How does a binder cover a greasy patch of protein while satisfying the charges and exposed backbone around it? This site on a MaoC family dehydratase from Burkholderiaceae poses that problem: valine, proline and methionines lie where a helix meets a strand, with acidic side chains close by.

Target sequence: MPILLRGIDGIRAYAGFHLGKSGWVEIGQPTIDAFAAATDDRDALSVDPDEAARGPYGTTIAQNSLILAMVPPMLHDVFLLEDVGLSRQCGIDRLRFLAPVPVNSCIRLDATLKWARAEIAGLRFTLECTIECDCTDLPALQADISYQVWPLACSGVGRVLAL

Starting nanobody: QVQLVESGGGLVQAGDSLRVSCAGSGFDASEYTMGWFRQAPGKEREFVASIKSSGLKYYADSVRGRFTISRDNAESMMYLQMNSLKPEDTAVYYCAAAQPTYGLRLDEEEIDYWGQGTQVTVSS

All structures and binding effects here come from computation, not experiment. Numbering runs sequentially along each chain, without an antibody scheme. Each variant edits the incumbent, the best nanobody so far.

## Variant 1

Q: Binder Y58 hydrogen-bonds to target G23 and D77, binder Y102 to the backbone of target P72, and binder R105 forms a salt bridge with D77. What follows from Y to F at positions 58 and 102, plus R to V at 105?

A: A large predicted loss, with no reliable pose. Removing several polar links together may be responsible.

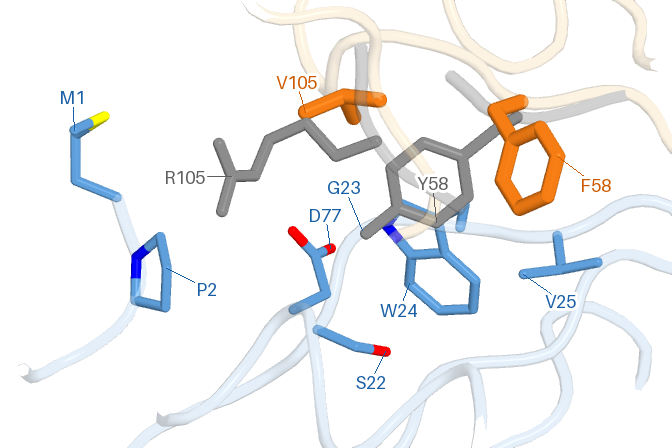
Y to F at 58 and R to V at 105 near target G23 and D77, with old side chains gray, new ones orange and target residues blue. These views use one predicted model apiece and draw its polar contacts as dashes; the text counts only contacts that most of the models share.

## Variant 2

Q: Binder K57 holds target E26 through a backbone hydrogen bond and a salt bridge. What does K to R at position 57 do?

A: It is predicted to diminish binding. Arginine keeps both links, but binder D61 loses its salt bridge to target R108, so the cost may arise there.

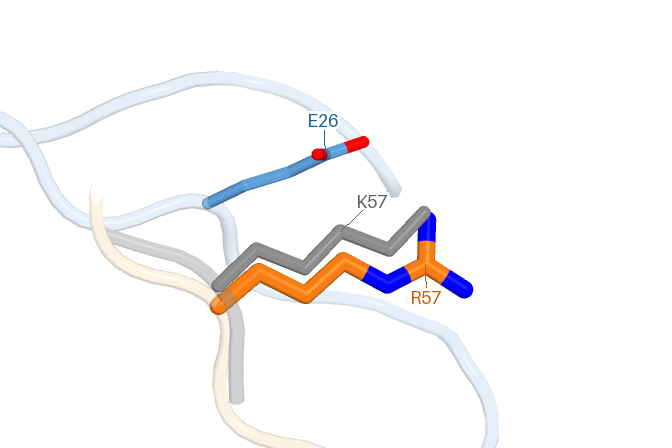
K to R at 57 beside target E26.

## Variant 3

Q: Binder K57 pairs with target E26, Y59 with target W24 and E26, and R105 with target D77. How about K to H at position 57, Y to K at 59 and R to Y at 105?

A: Predicted binding falls sharply, and the nanobody cannot be placed with confidence. Giving up two salt bridges is a plausible cause.

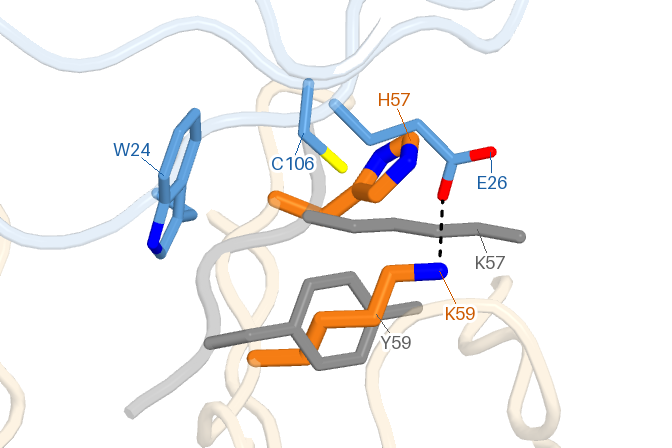
K to H at 57 and Y to K at 59 near target W24 and E26.

## Variant 4

Q: Binder Y58 and R105 both engage target D77, while binder Y59 hydrogen-bonds to target W24 and E26. What comes of Y to F at position 58, Y to L at 59 and R to K at 105?

A: The predicted loss is again large, leaving no trustworthy pose. Keeping a positive charge at 105 is apparently not enough to offset the changes.

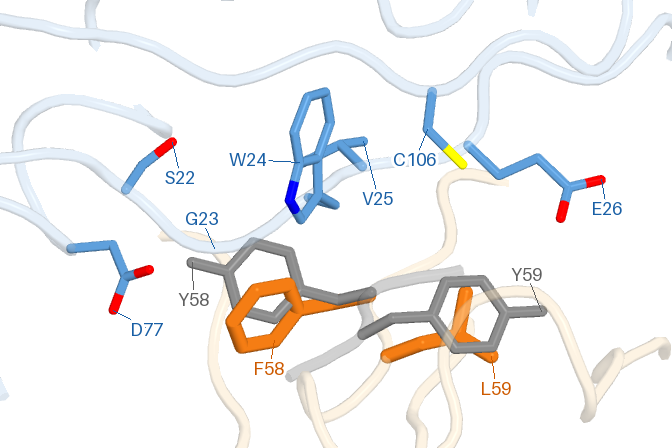
Y to F at 58 and Y to L at 59 near target W24, E26 and D77.

## Variant 5

Q: Binder Y58 lies along target G23 to V25 and reaches D77, Y102 rests on target P73 and H76, and L104 meets target V25, M70, P73 and M74. What happens with Y to M at position 58, Y to P at 102 and L to Y at 104?

A: A predicted gain makes this the incumbent. Binder M58 touches target G23 and V25, and P102 touches target H76. Binder Y104 covers leucine's four partners, and the backbone at 104 and 105 now hydrogen-bonds to target D77. These bonds and the ring may outweigh polar links lost at target W24 and E26, though no edit is isolated.

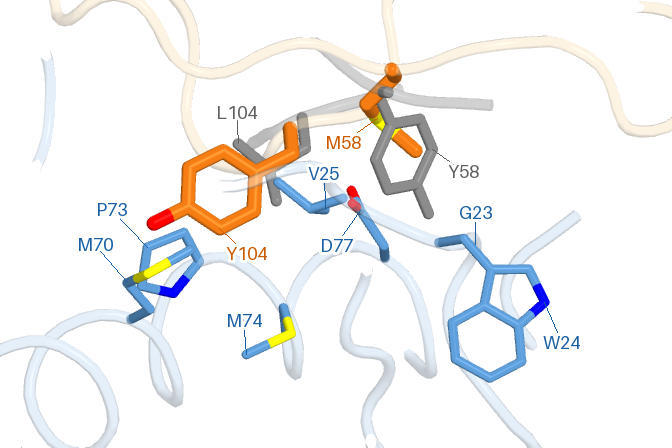
L to Y at 104 and Y to M at 58 near target V25, M74 and D77.

## Variant 6

Q: Binder Y59 now only grazes target W24 and E26, P102 contacts target H76, and Y104 covers the greasy patch. What of Y to F at position 59, P to W at 102 and Y to W at 104?

A: Together they are predicted to diminish binding greatly, and no dependable pose emerges. Two tryptophans may be too bulky for this loop.

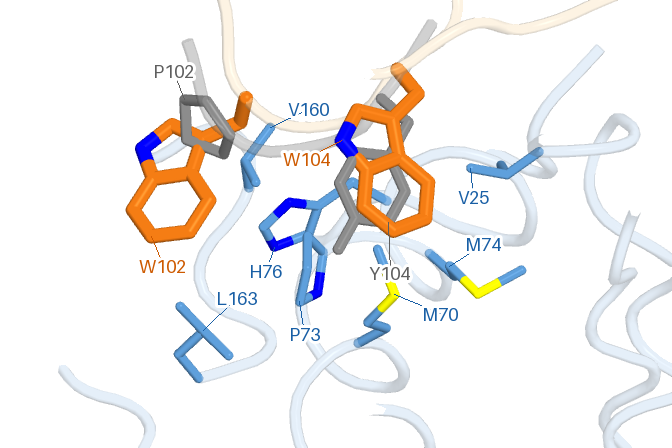
Y to W at 104 and P to W at 102 near target P73 and H76.

## Variant 7

Q: Binder G55 skims target T31, M58 contacts target G23 and V25, and Y104 sits on the patch. How do G to D at position 55, M to L at 58 and Y to H at 104 fare?

A: Predicted binding is about level, so the incumbent stays. Binder L58 lets go of target G23 and H104 of target M74, while D55 reaches target P30 and binder K57 regains its salt bridge. These changes may cancel.

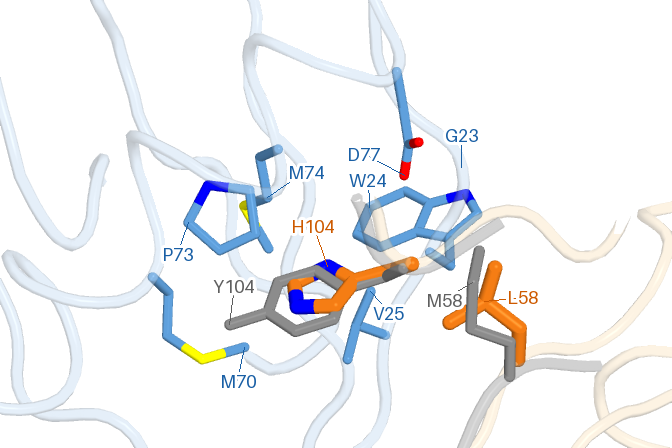
Y to H at 104 and M to L at 58 near target V25 and M74.

## Variant 8

Q: Binder R105 now leans on target M1 and bonds to target D77 through its backbone. What does R to G at position 105 bring?

A: The edit is predicted to boost binding and is carried forward. Glycine keeps the backbone bond, binder M58 reaches target D77, and binder Y59 and D61 recover hydrogen bonds to target W24, although binder L56 leaves target T31. Shedding the long side chain probably lets the nanobody settle differently.

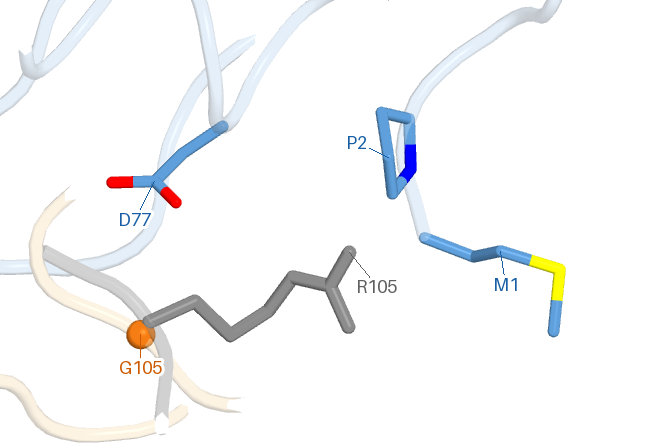
R to G at 105 near target M1, P2 and D77.

## Variant 9

Q: Binder D107 makes only glancing contact with target L80. What is the effect of D to Y at position 107?

A: A predicted loss. Tyrosine touches target M1 and P2 and hydrogen-bonds to target D77, so the added contacts do not explain the result.

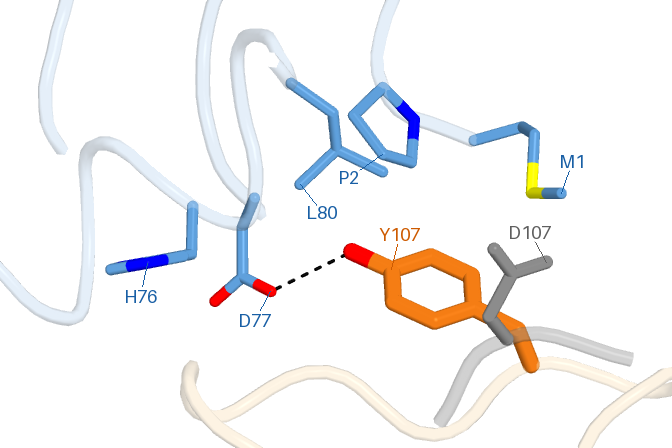
D to Y at 107 near target M1, P2, D77 and L80.

## Variant 10

Q: Binder M34 has no stable target contact, L56 touches target V25, and Y104 occupies the patch. Where do M to L at position 34, L to I at 56 and Y to F at 104 lead?

A: To a predicted gain, and all three enter the incumbent. Binder L34 stays off the interface, I56 only brushes it, and F104 keeps tyrosine's contacts. A nonpolar patch may prefer a ring without a hydroxyl, but the other edits could also contribute.

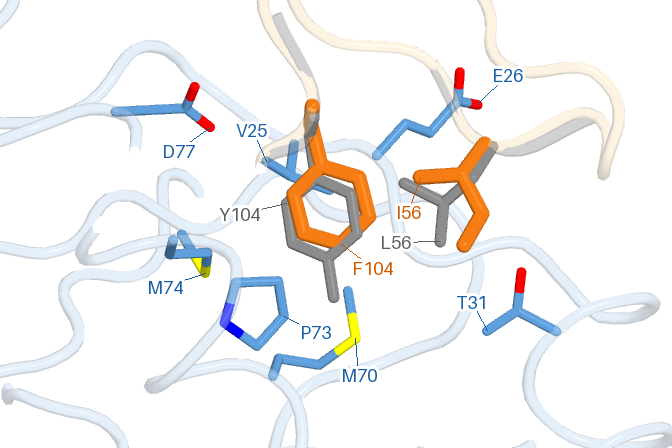
Y to F at 104 and L to I at 56 near target V25, T31 and M70.

## Variant 11

Q: Binder E31 and S53 lack lasting target contacts, while K57 pairs with the backbone of target E26. What about E to K at position 31, S to V at 53 and K to R at 57?

A: The set is predicted to diminish binding. Positions 31 and 53 remain uninvolved and R57 adds a salt bridge to target E26, so the contacts offer no reason.

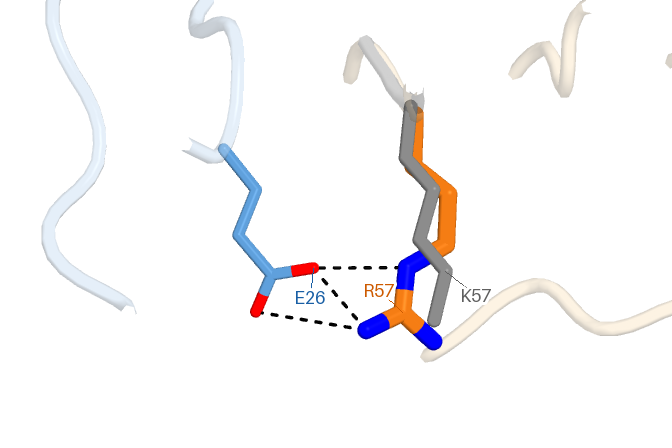
K to R at 57 next to target E26.

## Variant 12

Q: Binder I56 lightly touches target V25, E26 and T31. How does I to T at position 56 compare?

A: Predicted binding hardly moves, and isoleucine stays. Threonine makes the same faint contacts, suggesting that little rests on this side chain.

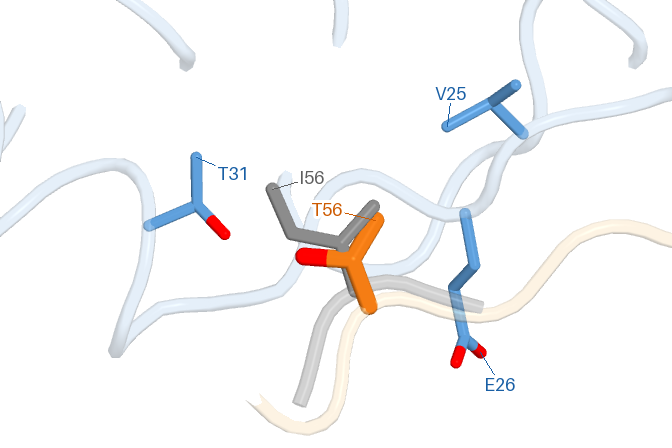
I to T at 56 near target V25, E26 and T31.

## Variant 13

Q: Binder P102 rests against target H76. What follows from P to Q at position 102?

A: No clear change is predicted, so proline remains. Glutamine keeps the contact and adds a backbone hydrogen bond to H76, perhaps offset by a floppier loop.

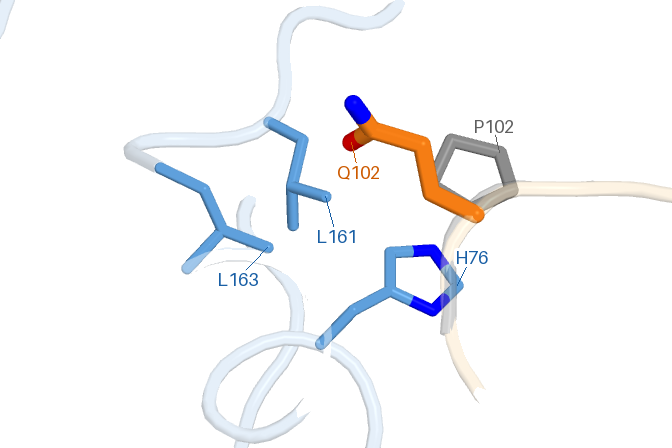
P to Q at 102 near target H76.

## Variant 14

Q: Binder F104 contacts target V25, M70, P73 and M74, with its backbone bonded to target D77. What does F to W at position 104 do?

A: It brings a large predicted loss. Tryptophan misses target M70, and both 104 and 105 lose their backbone bonds to D77. The bigger ring probably displaces the loop.

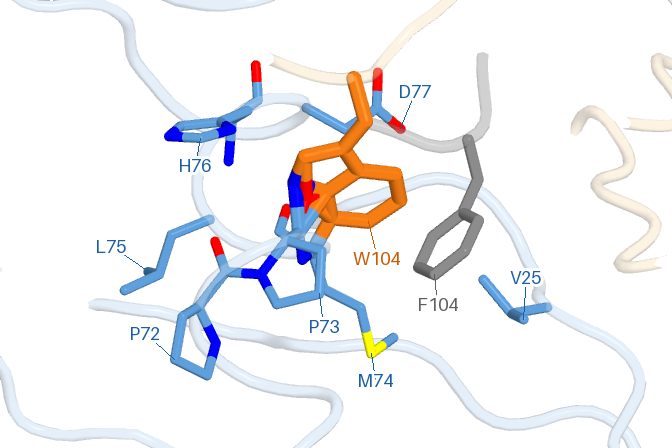
F to W at 104 near target V25, P73 and D77, with the old binder laid onto the new pose.

## Variant 15

Q: With binder F104 on those same four nonpolar residues, how does F to L at position 104 fare?

A: Leucine is predicted to diminish binding. It reaches only target V25 and P73, and both backbone bonds to target D77 disappear. It seems too small to span the patch in this pose.

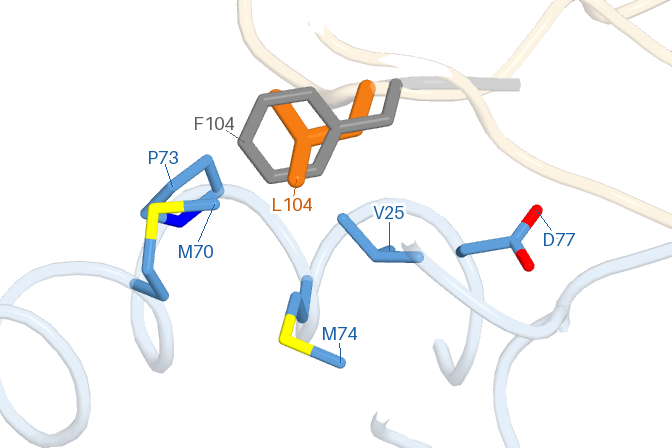
F to L at 104 near target V25, M70, P73 and M74.

## Variant 16

Q: Binder M58 lies against target G23, W24, V25 and D77, P102 against target H76, and F104 on the patch. What results from M to Y at position 58, P to D at 102 and F to S at 104?

A: The predicted loss is large. Binder Y58 keeps only target V25, and D102 still touches target H76. Binder S104 hydrogen-bonds to target D77 but abandons the patch, a likely cause that the combined edits cannot establish.

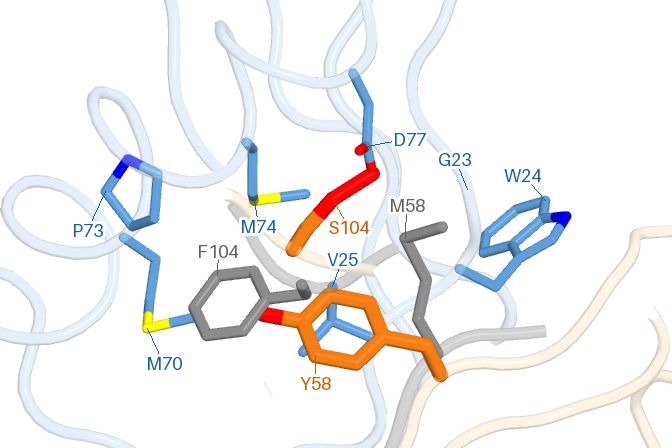
F to S at 104 and M to Y at 58 near target V25, M74 and D77.

## What the predictions favor

The best design is variant 10, which includes the edits of variants 5 and 8 except that F replaces Y at 104. With L34, I56, M58, P102, F104 and G105, it shows a large predicted gain over the start.

Final sequence: QVQLVESGGGLVQAGDSLRVSCAGSGFDASEYTLGWFRQAPGKEREFVASIKSSGIKMYADSVRGRFTISRDNAESMMYLQMNSLKPEDTAVYYCAAAQPTPGFGLDEEEIDYWGQGTQVTVSS

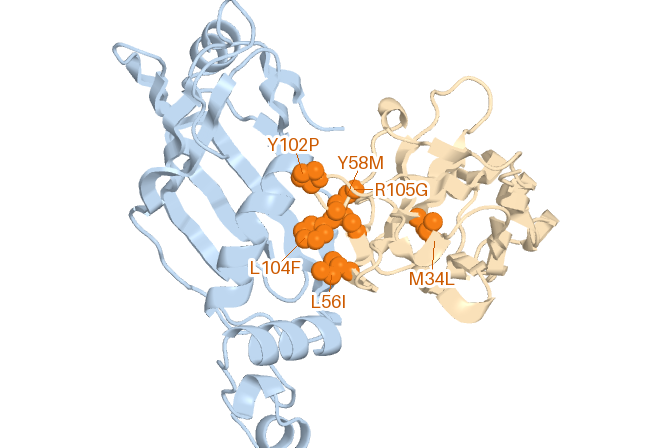
The final complex, with the target pale blue, the binder pale orange and side chains that differ from the start as orange spheres.

The predictions favor a single aromatic ring at binder position 104, phenylalanine in the best design, over target V25, M70, P73 and M74. Beside it they favor glycine at 105, with the backbones of both bonded to target D77.

Along the target strand, binder K57 and Y59 pair with the backbone of target E26 and W24, and a flexible, nonpolar M58 packs between them. Binder D61 and R64 add salt bridges to target R108 and D134, though neither is tested by an edit. Positions 56 and 102 tolerate polar threonine and glutamine, respectively.

The predictions argue against tryptophan or leucine at 104, arginine at 57 and tyrosine at 107. They also discourage trading coverage of the greasy patch for a side-chain hydrogen bond.